# Mutating a nanobody against Nocardia CutA

The surface this nanobody covers is a patch of helices and neighboring loops, where small nonpolar side chains lie among polar and charged ones. It belongs to the divalent cation tolerance protein CutA from Nocardia. Every structure and outcome here is computed, and nothing rests on measured binding.

Target sequence: MSTEVWSITTTTPTEEAAVAIADAAVAGRLAGAAWVSGPLQSSWWHLGESGHGSEWKVELRTTTALRDQLAACIKDLHPWDNPELTGTRIEWCLDEYRQWIEKSTGAPE

Starting nanobody: EVQLVESGGGVVQPGGSLRLSCVASRIIVSESIMAWYRQTPGNQRDWLATIYRKGTTQYADSVKGRFTVSRDNAKNTVYLQMNSLRPEDTALYYCRDILSDYWGQGTLVTVSS

The two are predicted to dock like this:
């Protein structure tokens, strides 16, 4: 198995931004699938004080070959300058799912 | 529907330069994510360069330092400046609007002595 599947996660301040990122990533074939969830309660530090808010999460599936392009796309569409943007390599998945992600991403044939 | 028209291809000697143009209609290039790809017969289209809405650029390792993507928003046009061309750069070059997944018809670049 040479193709690795990645889970990429970002959070946004609005549902509309999350949906825009998810739809663009899939339409652009930078991700094979994306999910939007929320609202999520968040907690964080800002200027030495703790804070909280509501955010929406986008989770996407892509390949190693497209990971960096997907990340750049998310940053470009993101309303924040330094968004939360993380990735985890998927250690195991169904072979048919891996193949489907590969077919669903990249330049069309 | 979106239309992308590539031009500027041609025959050039090794070491030479070309500038490709992609004129867009029914989208605004500065509000989209625009990319260049190339394809040789029997192979997949290879990603080369992207220019993002915010003006940042990204390049494939194979062309970094030799190719530059840019745009002219007043002309709604994206450019690919190709320098230090090699015979292996011979290909059909495509412009793509990533957000709409529309492609141009391509412009042929041939690098030969």
């Amino acid at each position: 198995m040479s193709t690795e599947v990645w889970s990429i996660t970002t959070t946004t301040p609005t549902e509309e931004a999350a949906v825009a990122i998810a739809d663009a990533a899939v339409a652009g074939r930078l991700a094979g699938a994306a999910w939007v969830s929320g609202p999520l309660q968040s907690s964080w530090w800002h200027l030495g004080e703790s804070g909280h808010g509501s955010e929406w999460k986008v989770e996407l599936r892509t390949t190693t070959a497209l990971r960096d392009q997907l990340a750049a796309c998310i940053k470009d569409l993101h309303p924040w300058d330094n968004p939360e943007l993380t990735g985890t390599r998927i250690e195991w998945c169904l072979d048919e799912y891996r193949q489907w992600i590969e077919k669903s991403t990249g330049a069309p044939e | 529907e979106v239309q992308l028209v590539e031009s500027g291809g041609g025959v050039v000697q090794p070491g030479g330069s070309l500038r490709l143009s992609c004129v867009a209609s029914r989208i605004i290039v500065s509000e989209s994510i625009m990319a260049w790809y190339r394809q040789t017969p029997g192979n997949q289209r290879d990603w080369l360069a992207t220019i993002y809405r915010k003006g940042t650029t990204q390049y494939a390792d194979s062309v970094k330092g030799r190719f530059t993507v840019s745009r002219d928003n007043a002309k709604n046009t994206v450019y690919l400046q190709m320098n230090s061309l090699r015979p292996e750069d011979t290909a059909l070059y495509y412009c793509r609007d990533i957000l709409s997944d529309y492609w141009g018809q391509g412009t042929l670049v041939t690098v030969s002595s």

Numbering is sequential along each chain and follows no antibody scheme. All mutations are in the binder, and each design is made from the running best and compared with it.

## Design 1: T50N

Problem: Binder T50, in CDR2, has no steady contact with the target. What does asparagine do here?

Solution: The design is predicted to bind more tightly and becomes the running best. N50 just brushes target Q69. Its amide may offer that glutamine a polar partner, though the contact is faint.

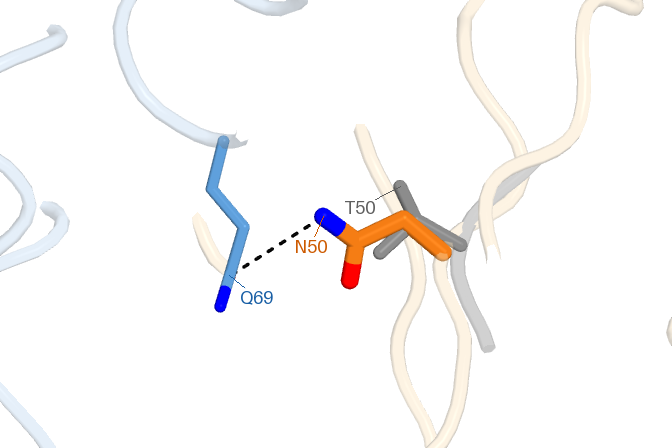
T50N near target Q69, with the old side chain gray, the new one orange and target residues blue. In every panel, a dashed line is a polar contact in that particular model; the text goes by what most predictions agree on, which may be fewer bonds.

## Design 2: N50F

Problem: N50 only grazes target Q69. How does phenylalanine compare?

Solution: The calculation strongly disfavors it, so N50 stays. F50 packs against Q69, but binder Q58 loses its contacts with target D68 and Q69, and binder K54 its hydrogen bond to the target H78 backbone. The ring probably crowds its neighbors.

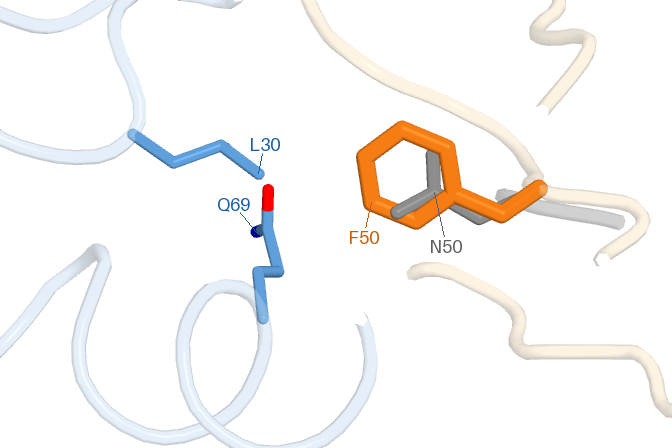
N50F beside target L30 and Q69.

## Design 3: R53A

Problem: R53, in CDR2, forms a salt bridge and hydrogen bonds with target D76 and rests against D76 and L77. What happens with alanine?

Solution: Predicted binding is weaker, and R53 is retained. A53 keeps only its backbone hydrogen bond to D76, while binder K54 lets go of the target K75 backbone. Arginine's charge and reach both seem useful.

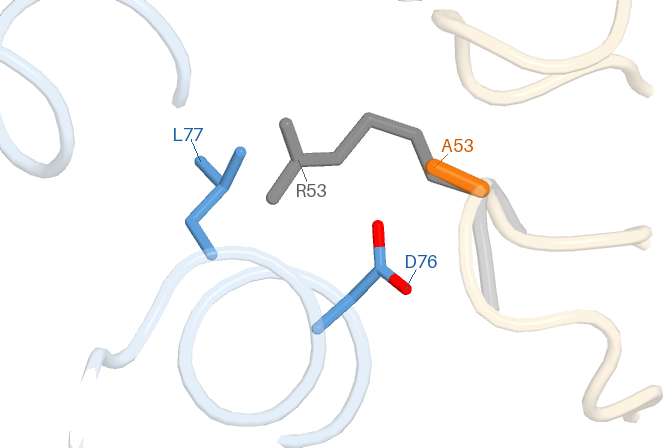
R53A beside target D76 and L77.

## Design 4: N50T/T57L/Q58D/D101N

Problem: N50 grazes target Q69, and T57 has no steady contact. Q58 hydrogen-bonds to the target D68 backbone and packs on Q69, while D101, in CDR3, skims target A27 and R29. How do these mutations fare together?

Solution: The set is disfavored by the calculation and dropped. N101 hydrogen-bonds to the A27 backbone and binder I33 gains contact with target D76, but T50, L57 and D58 have no steady partners. Undoing T50N and placing an acid near D68 could both cost something, though neither is isolated here.

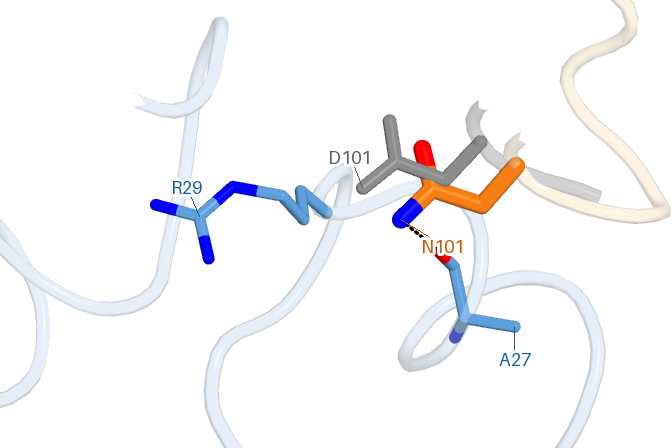
D101N beside target A27 and R29.

## Design 5: S32N

Problem: S32, in CDR1, makes no lasting target contact. What does asparagine change?

Solution: Predicted binding is about the same, and S32 stays. N32 also lacks a steady partner. Binder K54 loses its bond to the target H78 backbone at no evident cost.

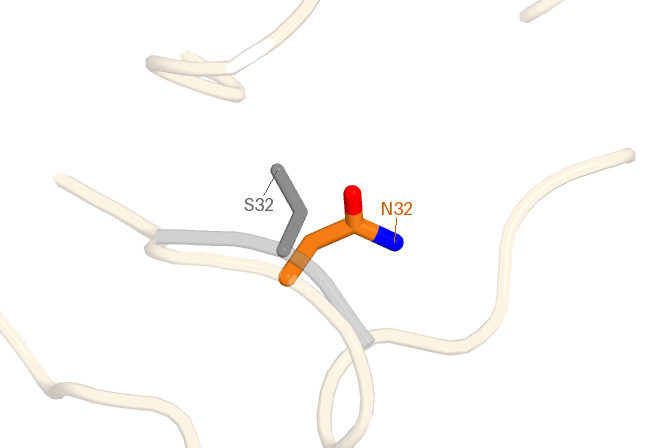
S32N, with no target residue near enough to draw.

## Design 6: Y52R

Problem: Y52, in CDR2, lies against target A72, C73 and D76. How does arginine do in its place?

Solution: It is heavily disfavored by the calculation, which finds no reliable binding arrangement, so Y52 remains. Although acidic D76 is close, a flexible, charged chain is probably a poor substitute for a flat ring over A72 and C73.

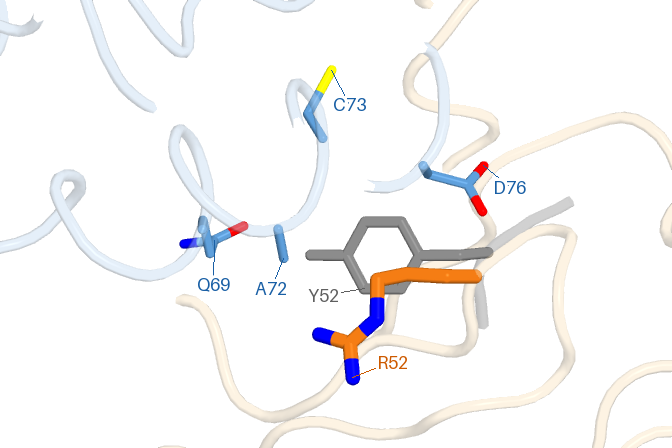
Y52R with target Q69, A72, C73 and D76.

## Design 7: Q58R

Problem: Q58, in CDR2, bonds to the target D68 backbone and leans on Q69. What is the effect of arginine?

Solution: The design is predicted to bind far more weakly and is set aside. The nanobody cannot be placed with confidence. Arginine may be too long for this spot, despite the nearby acid.

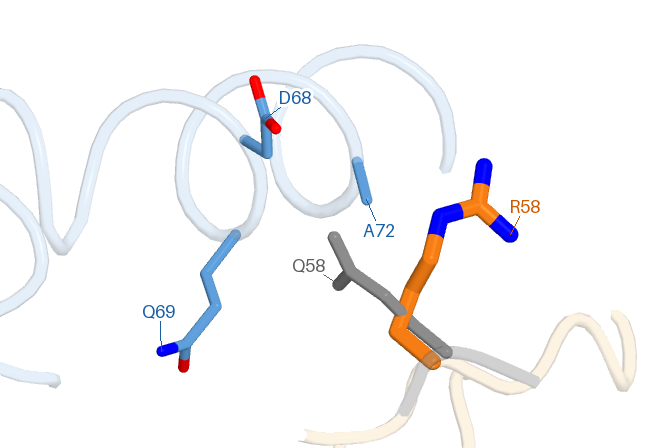
Q58R with target D68, Q69 and A72.

## Design 8: L99F

Problem: L99, in CDR3, lightly touches target A24 and A27. What does phenylalanine bring?

Solution: Weaker binding is predicted, so L99 stays. F99 packs against target A24 and L77, and these closer contacts do not explain the loss.

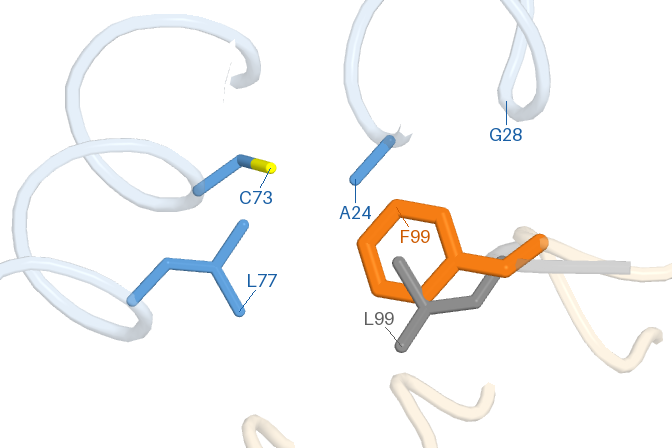
L99F with target A24, G28, C73 and L77.

## Design 9: Q58N

Problem: Q58 contacts target Q69 and the D68 backbone. How does the shorter amide of asparagine fare?

Solution: The calculation disfavors it, leaving Q58 in place. N58 merely skims target D68, Q69 and A72, and seems too short to keep either the hydrogen bond or the packing.

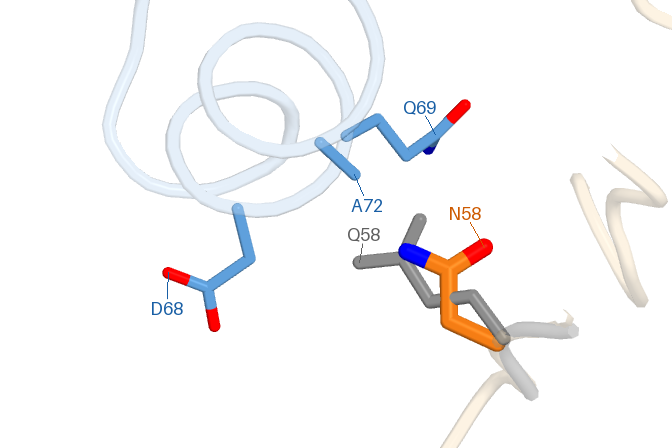
Q58N with target D68, Q69 and A72.

## Design 10: Q58L

Problem: Q58 both hydrogen-bonds and packs at target D68 and Q69. What follows from nonpolar leucine?

Solution: This design is predicted to bind more tightly and is the new running best. L58 packs on both residues, and binder Y52 gains a hydrogen bond to the Q69 backbone, although binder K54 loses its bonds to the target K75 and H78 backbones. A close fit apparently matters more here than glutamine's hydrogen bond.

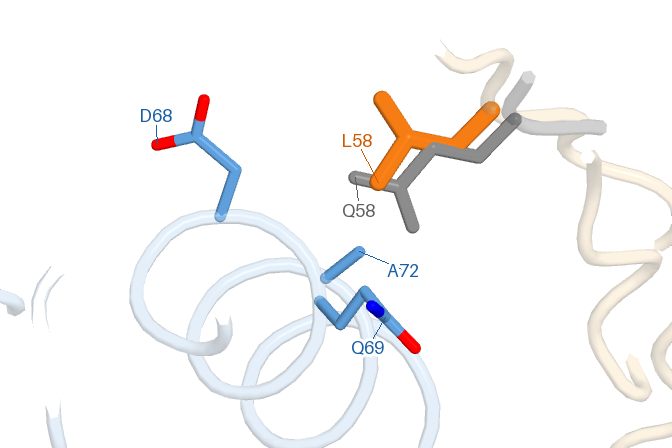
Q58L with target D68, Q69 and A72.

## Design 11: S32N

Problem: With L58 in place, S32 still has no steady target partner. What does asparagine do now?

Solution: The calculation sees little difference, and S32 stays. N32 again makes no lasting contact, which likely explains the tie.

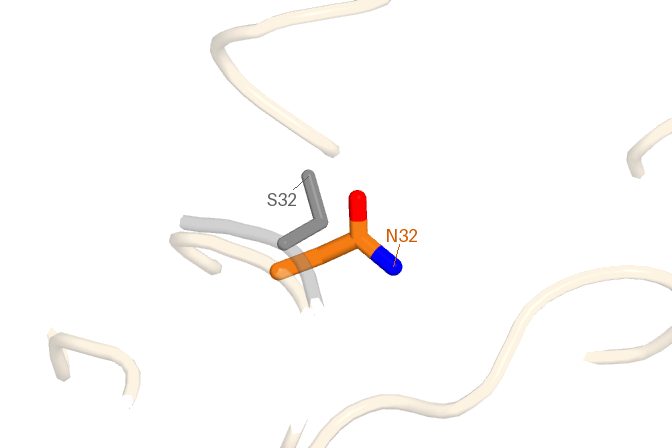
S32N, with no target residue within drawing distance.

## Design 12: D101N

Problem: D101 now rests against target R29. What happens when its charge is removed?

Solution: Predicted binding is essentially unchanged, so D101 is kept. N101 brushes target A27, R29 and P108. The pairing of opposite charges seems to contribute little.

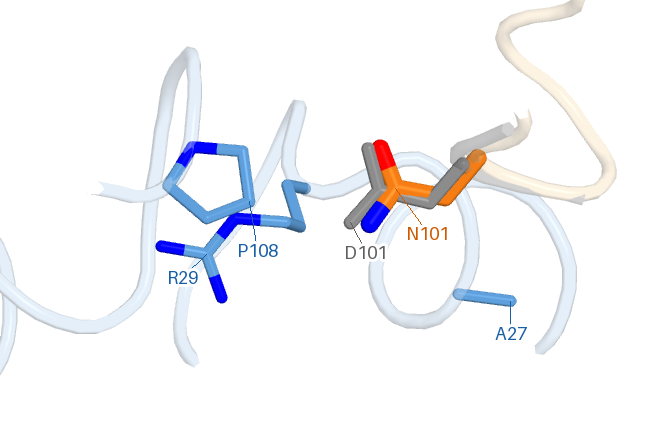
D101N with target A27, R29 and P108.

## Design 13: Y52L

Problem: Y52 covers target A72, C73 and D76 and bonds to the Q69 backbone. How does leucine compare?

Solution: Much weaker binding is predicted, and Y52 stays. The nanobody shifts to a different pose, with L52 against target L30 and Q69. Tyrosine's ring and hydroxyl may help fix the orientation.

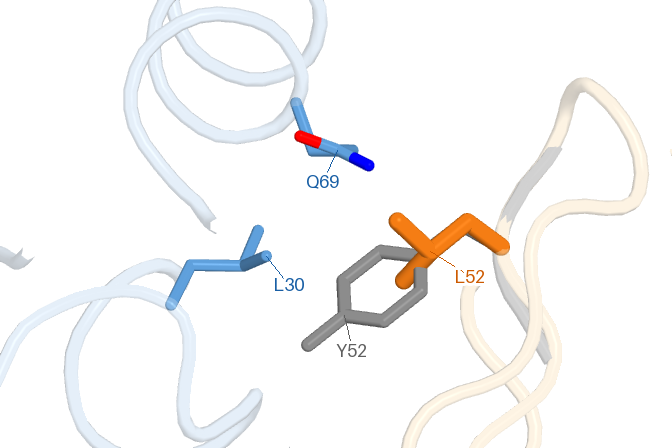
Y52L with target L30 and Q69, the old binder laid onto the new pose.

## Design 14: Y52W/R96L/L99W/D101E

Problem: Y52 contacts target Q69, A72, C73 and D76. R96, in CDR3, bonds to the target G28 backbone near the like-charged R29. L99 packs on target A24, and D101 on R29. What comes of replacing them all?

Solution: The calculation strongly disfavors the combination, which is discarded. No trustworthy pose emerges. The bulky tryptophans may fit badly, but no single mutation can be blamed.

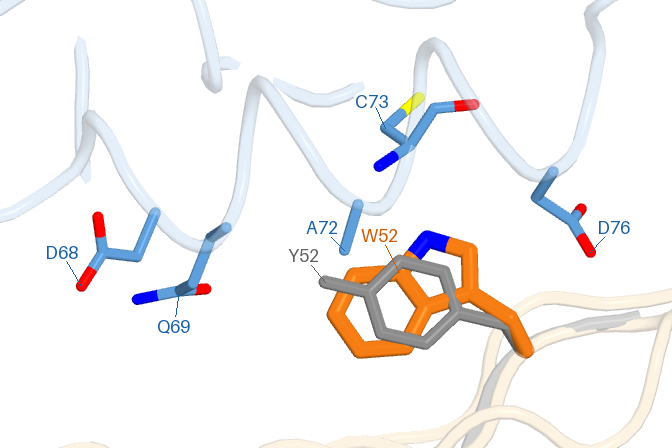
Y52W with target D68, Q69, A72, C73 and D76.

## Design 15: N50Y/Y52S/L58S/L99T

Problem: N50 now hydrogen-bonds to target Q69, Y52 bonds to its backbone and covers A72, C73 and D76, L58 packs on D68 and Q69, and L99 on A24. How do hydroxyl-bearing replacements fare?

Solution: They are predicted to bind far more weakly, and none is kept. The complex has no dependable pose. Serines probably give up packing while Y50 adds bulk, but these effects cannot be separated.

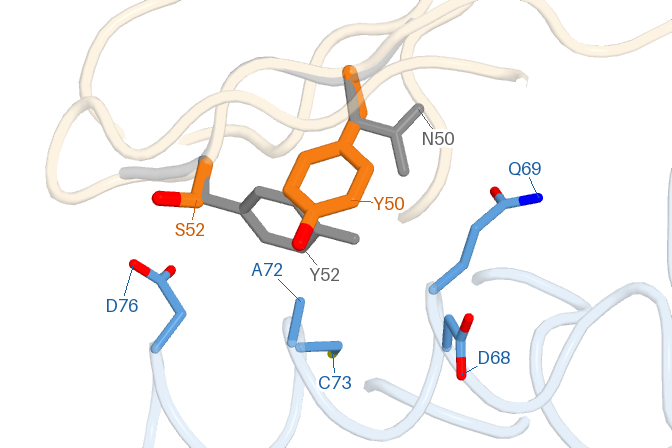
Y52S and N50Y with target D68, Q69, A72, C73 and D76, the variant laid onto the earlier pose.

## Design 16: R53K/R96N/L99F/D101Y

Problem: R53 engages target D76 and L77, R96 bonds to the G28 backbone, L99 meets A24, and D101 meets R29. What does this set do?

Solution: It is sharply disfavored by the calculation and goes no further. K53 touches D76 without the salt bridge, and N96 has no steady partner. F99 lies on target A27 and G28, and Y101 on P108. Binder I33 leaves target C73, and binder I98 leaves G28 and L30. The losses plausibly add up.

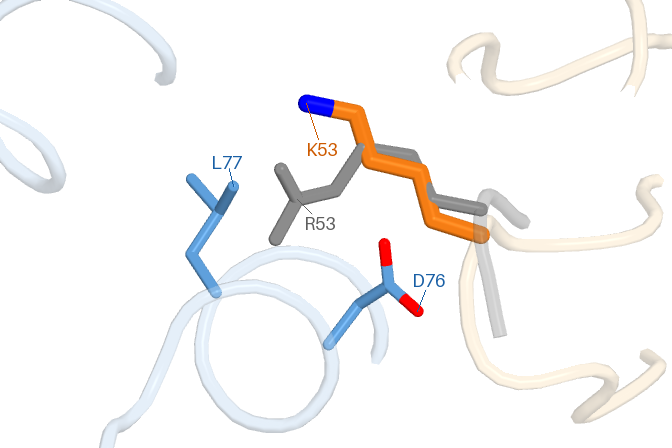
R53K beside target D76 and L77.

## Design 17: L58F

Problem: L58 packs against target D68 and Q69. What is the result with phenylalanine?

Solution: Predicted binding is much weaker, with no convincing pose, so L58 stays. Together with the arginine and asparagine results, this suggests a site with narrow limits on size and shape.

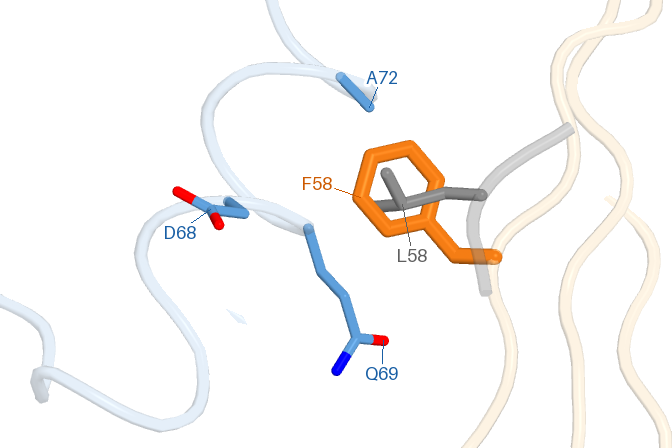
L58F with target D68, Q69 and A72.

## Design 18: S32N/T57L/L99I/S100G

Problem: S32, T57 and S100 lack steady target contacts, while L99 packs on target A24. How does this combination do?

Solution: The calculation favors it, and all its mutations enter the running best. I99 still packs on A24, the other new residues have no steady partners, and binder K54 regains its bond to the target H78 backbone. Isoleucine and glycine might reshape CDR3, but the contacts leave the gain largely unexplained and no one mutation earns the credit.

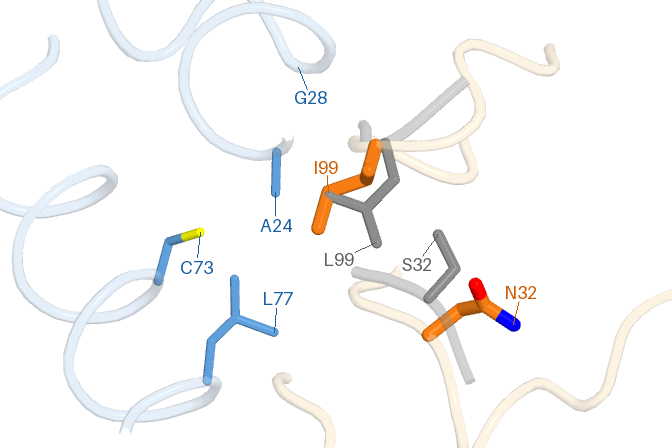
L99I and S32N, with target A24, G28, C73 and L77.

## Design 19: I33V

Problem: I33, in CDR1, packs on target C73. What does the smaller valine do?

Solution: It is predicted to bind more weakly, and I33 remains. V33 only grazes target D76, and binder Y37 loses contact with target A107. Isoleucine's extra carbon is probably needed to reach C73.

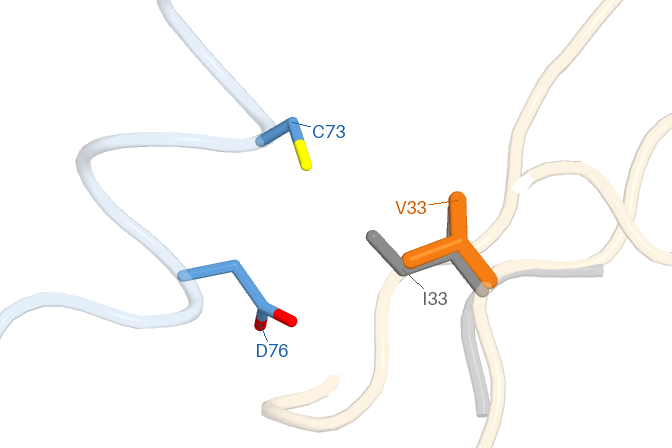
I33V with target C73 and D76.

## The resulting nanobody

Design 18 is the overall best. It carries S32N/T50N/T57L/Q58L/L99I/S100G and is predicted to bind far more tightly than the start, with a confidently modelled interface.

Final sequence: EVQLVESGGGVVQPGGSLRLSCVASRIIVSENIMAWYRQTPGNQRDWLANIYRKGTLLYADSVKGRFTVSRDNAKNTVYLQMNSLRPEDTALYYCRDIIGDYWGQGTLVTVSS

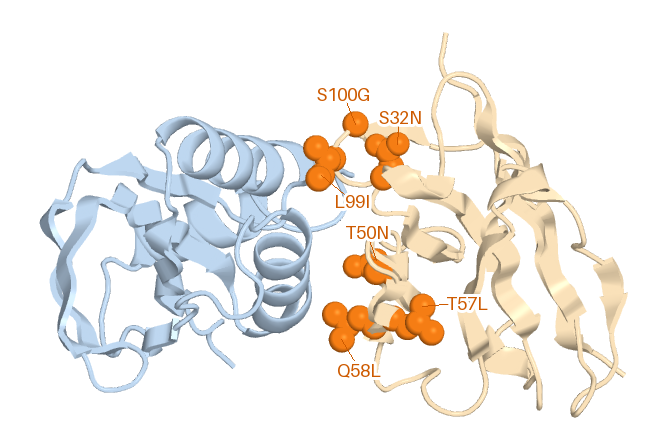
The whole final complex, with the target pale blue, the binder pale orange and side chains that differ from the start as orange spheres.

## What this target wants from a binder

The predictions favor a close fit between CDR2 and the target helix containing D68 to L77. On the binder, that means a small amide at 50 for target Q69, tyrosine at 52 over A72, C73 and D76, arginine at 53 paired with D76, and leucine at 58 against D68 and Q69. Binder K54 adds hydrogen bonds to the D76 and H78 backbones.

Nonpolar contacts surround this core. Binder I33 reaches target C73, I98 covers G28 and L30, and I99 meets A24. In the framework, W47 contacts target Q69, while Y37 and W103 lie against the loop at A107 and P108. Binder positions 32 and 101 tolerate asparagine.

The predictions argue against phenylalanine at binder positions 50, 58 or 99, arginine at 52 or 58, leucine at 52, and the shorter side chains tried alone at 33, 53 and 58. Added bulk, or a positive charge near an acid, is no assurance of tighter predicted binding.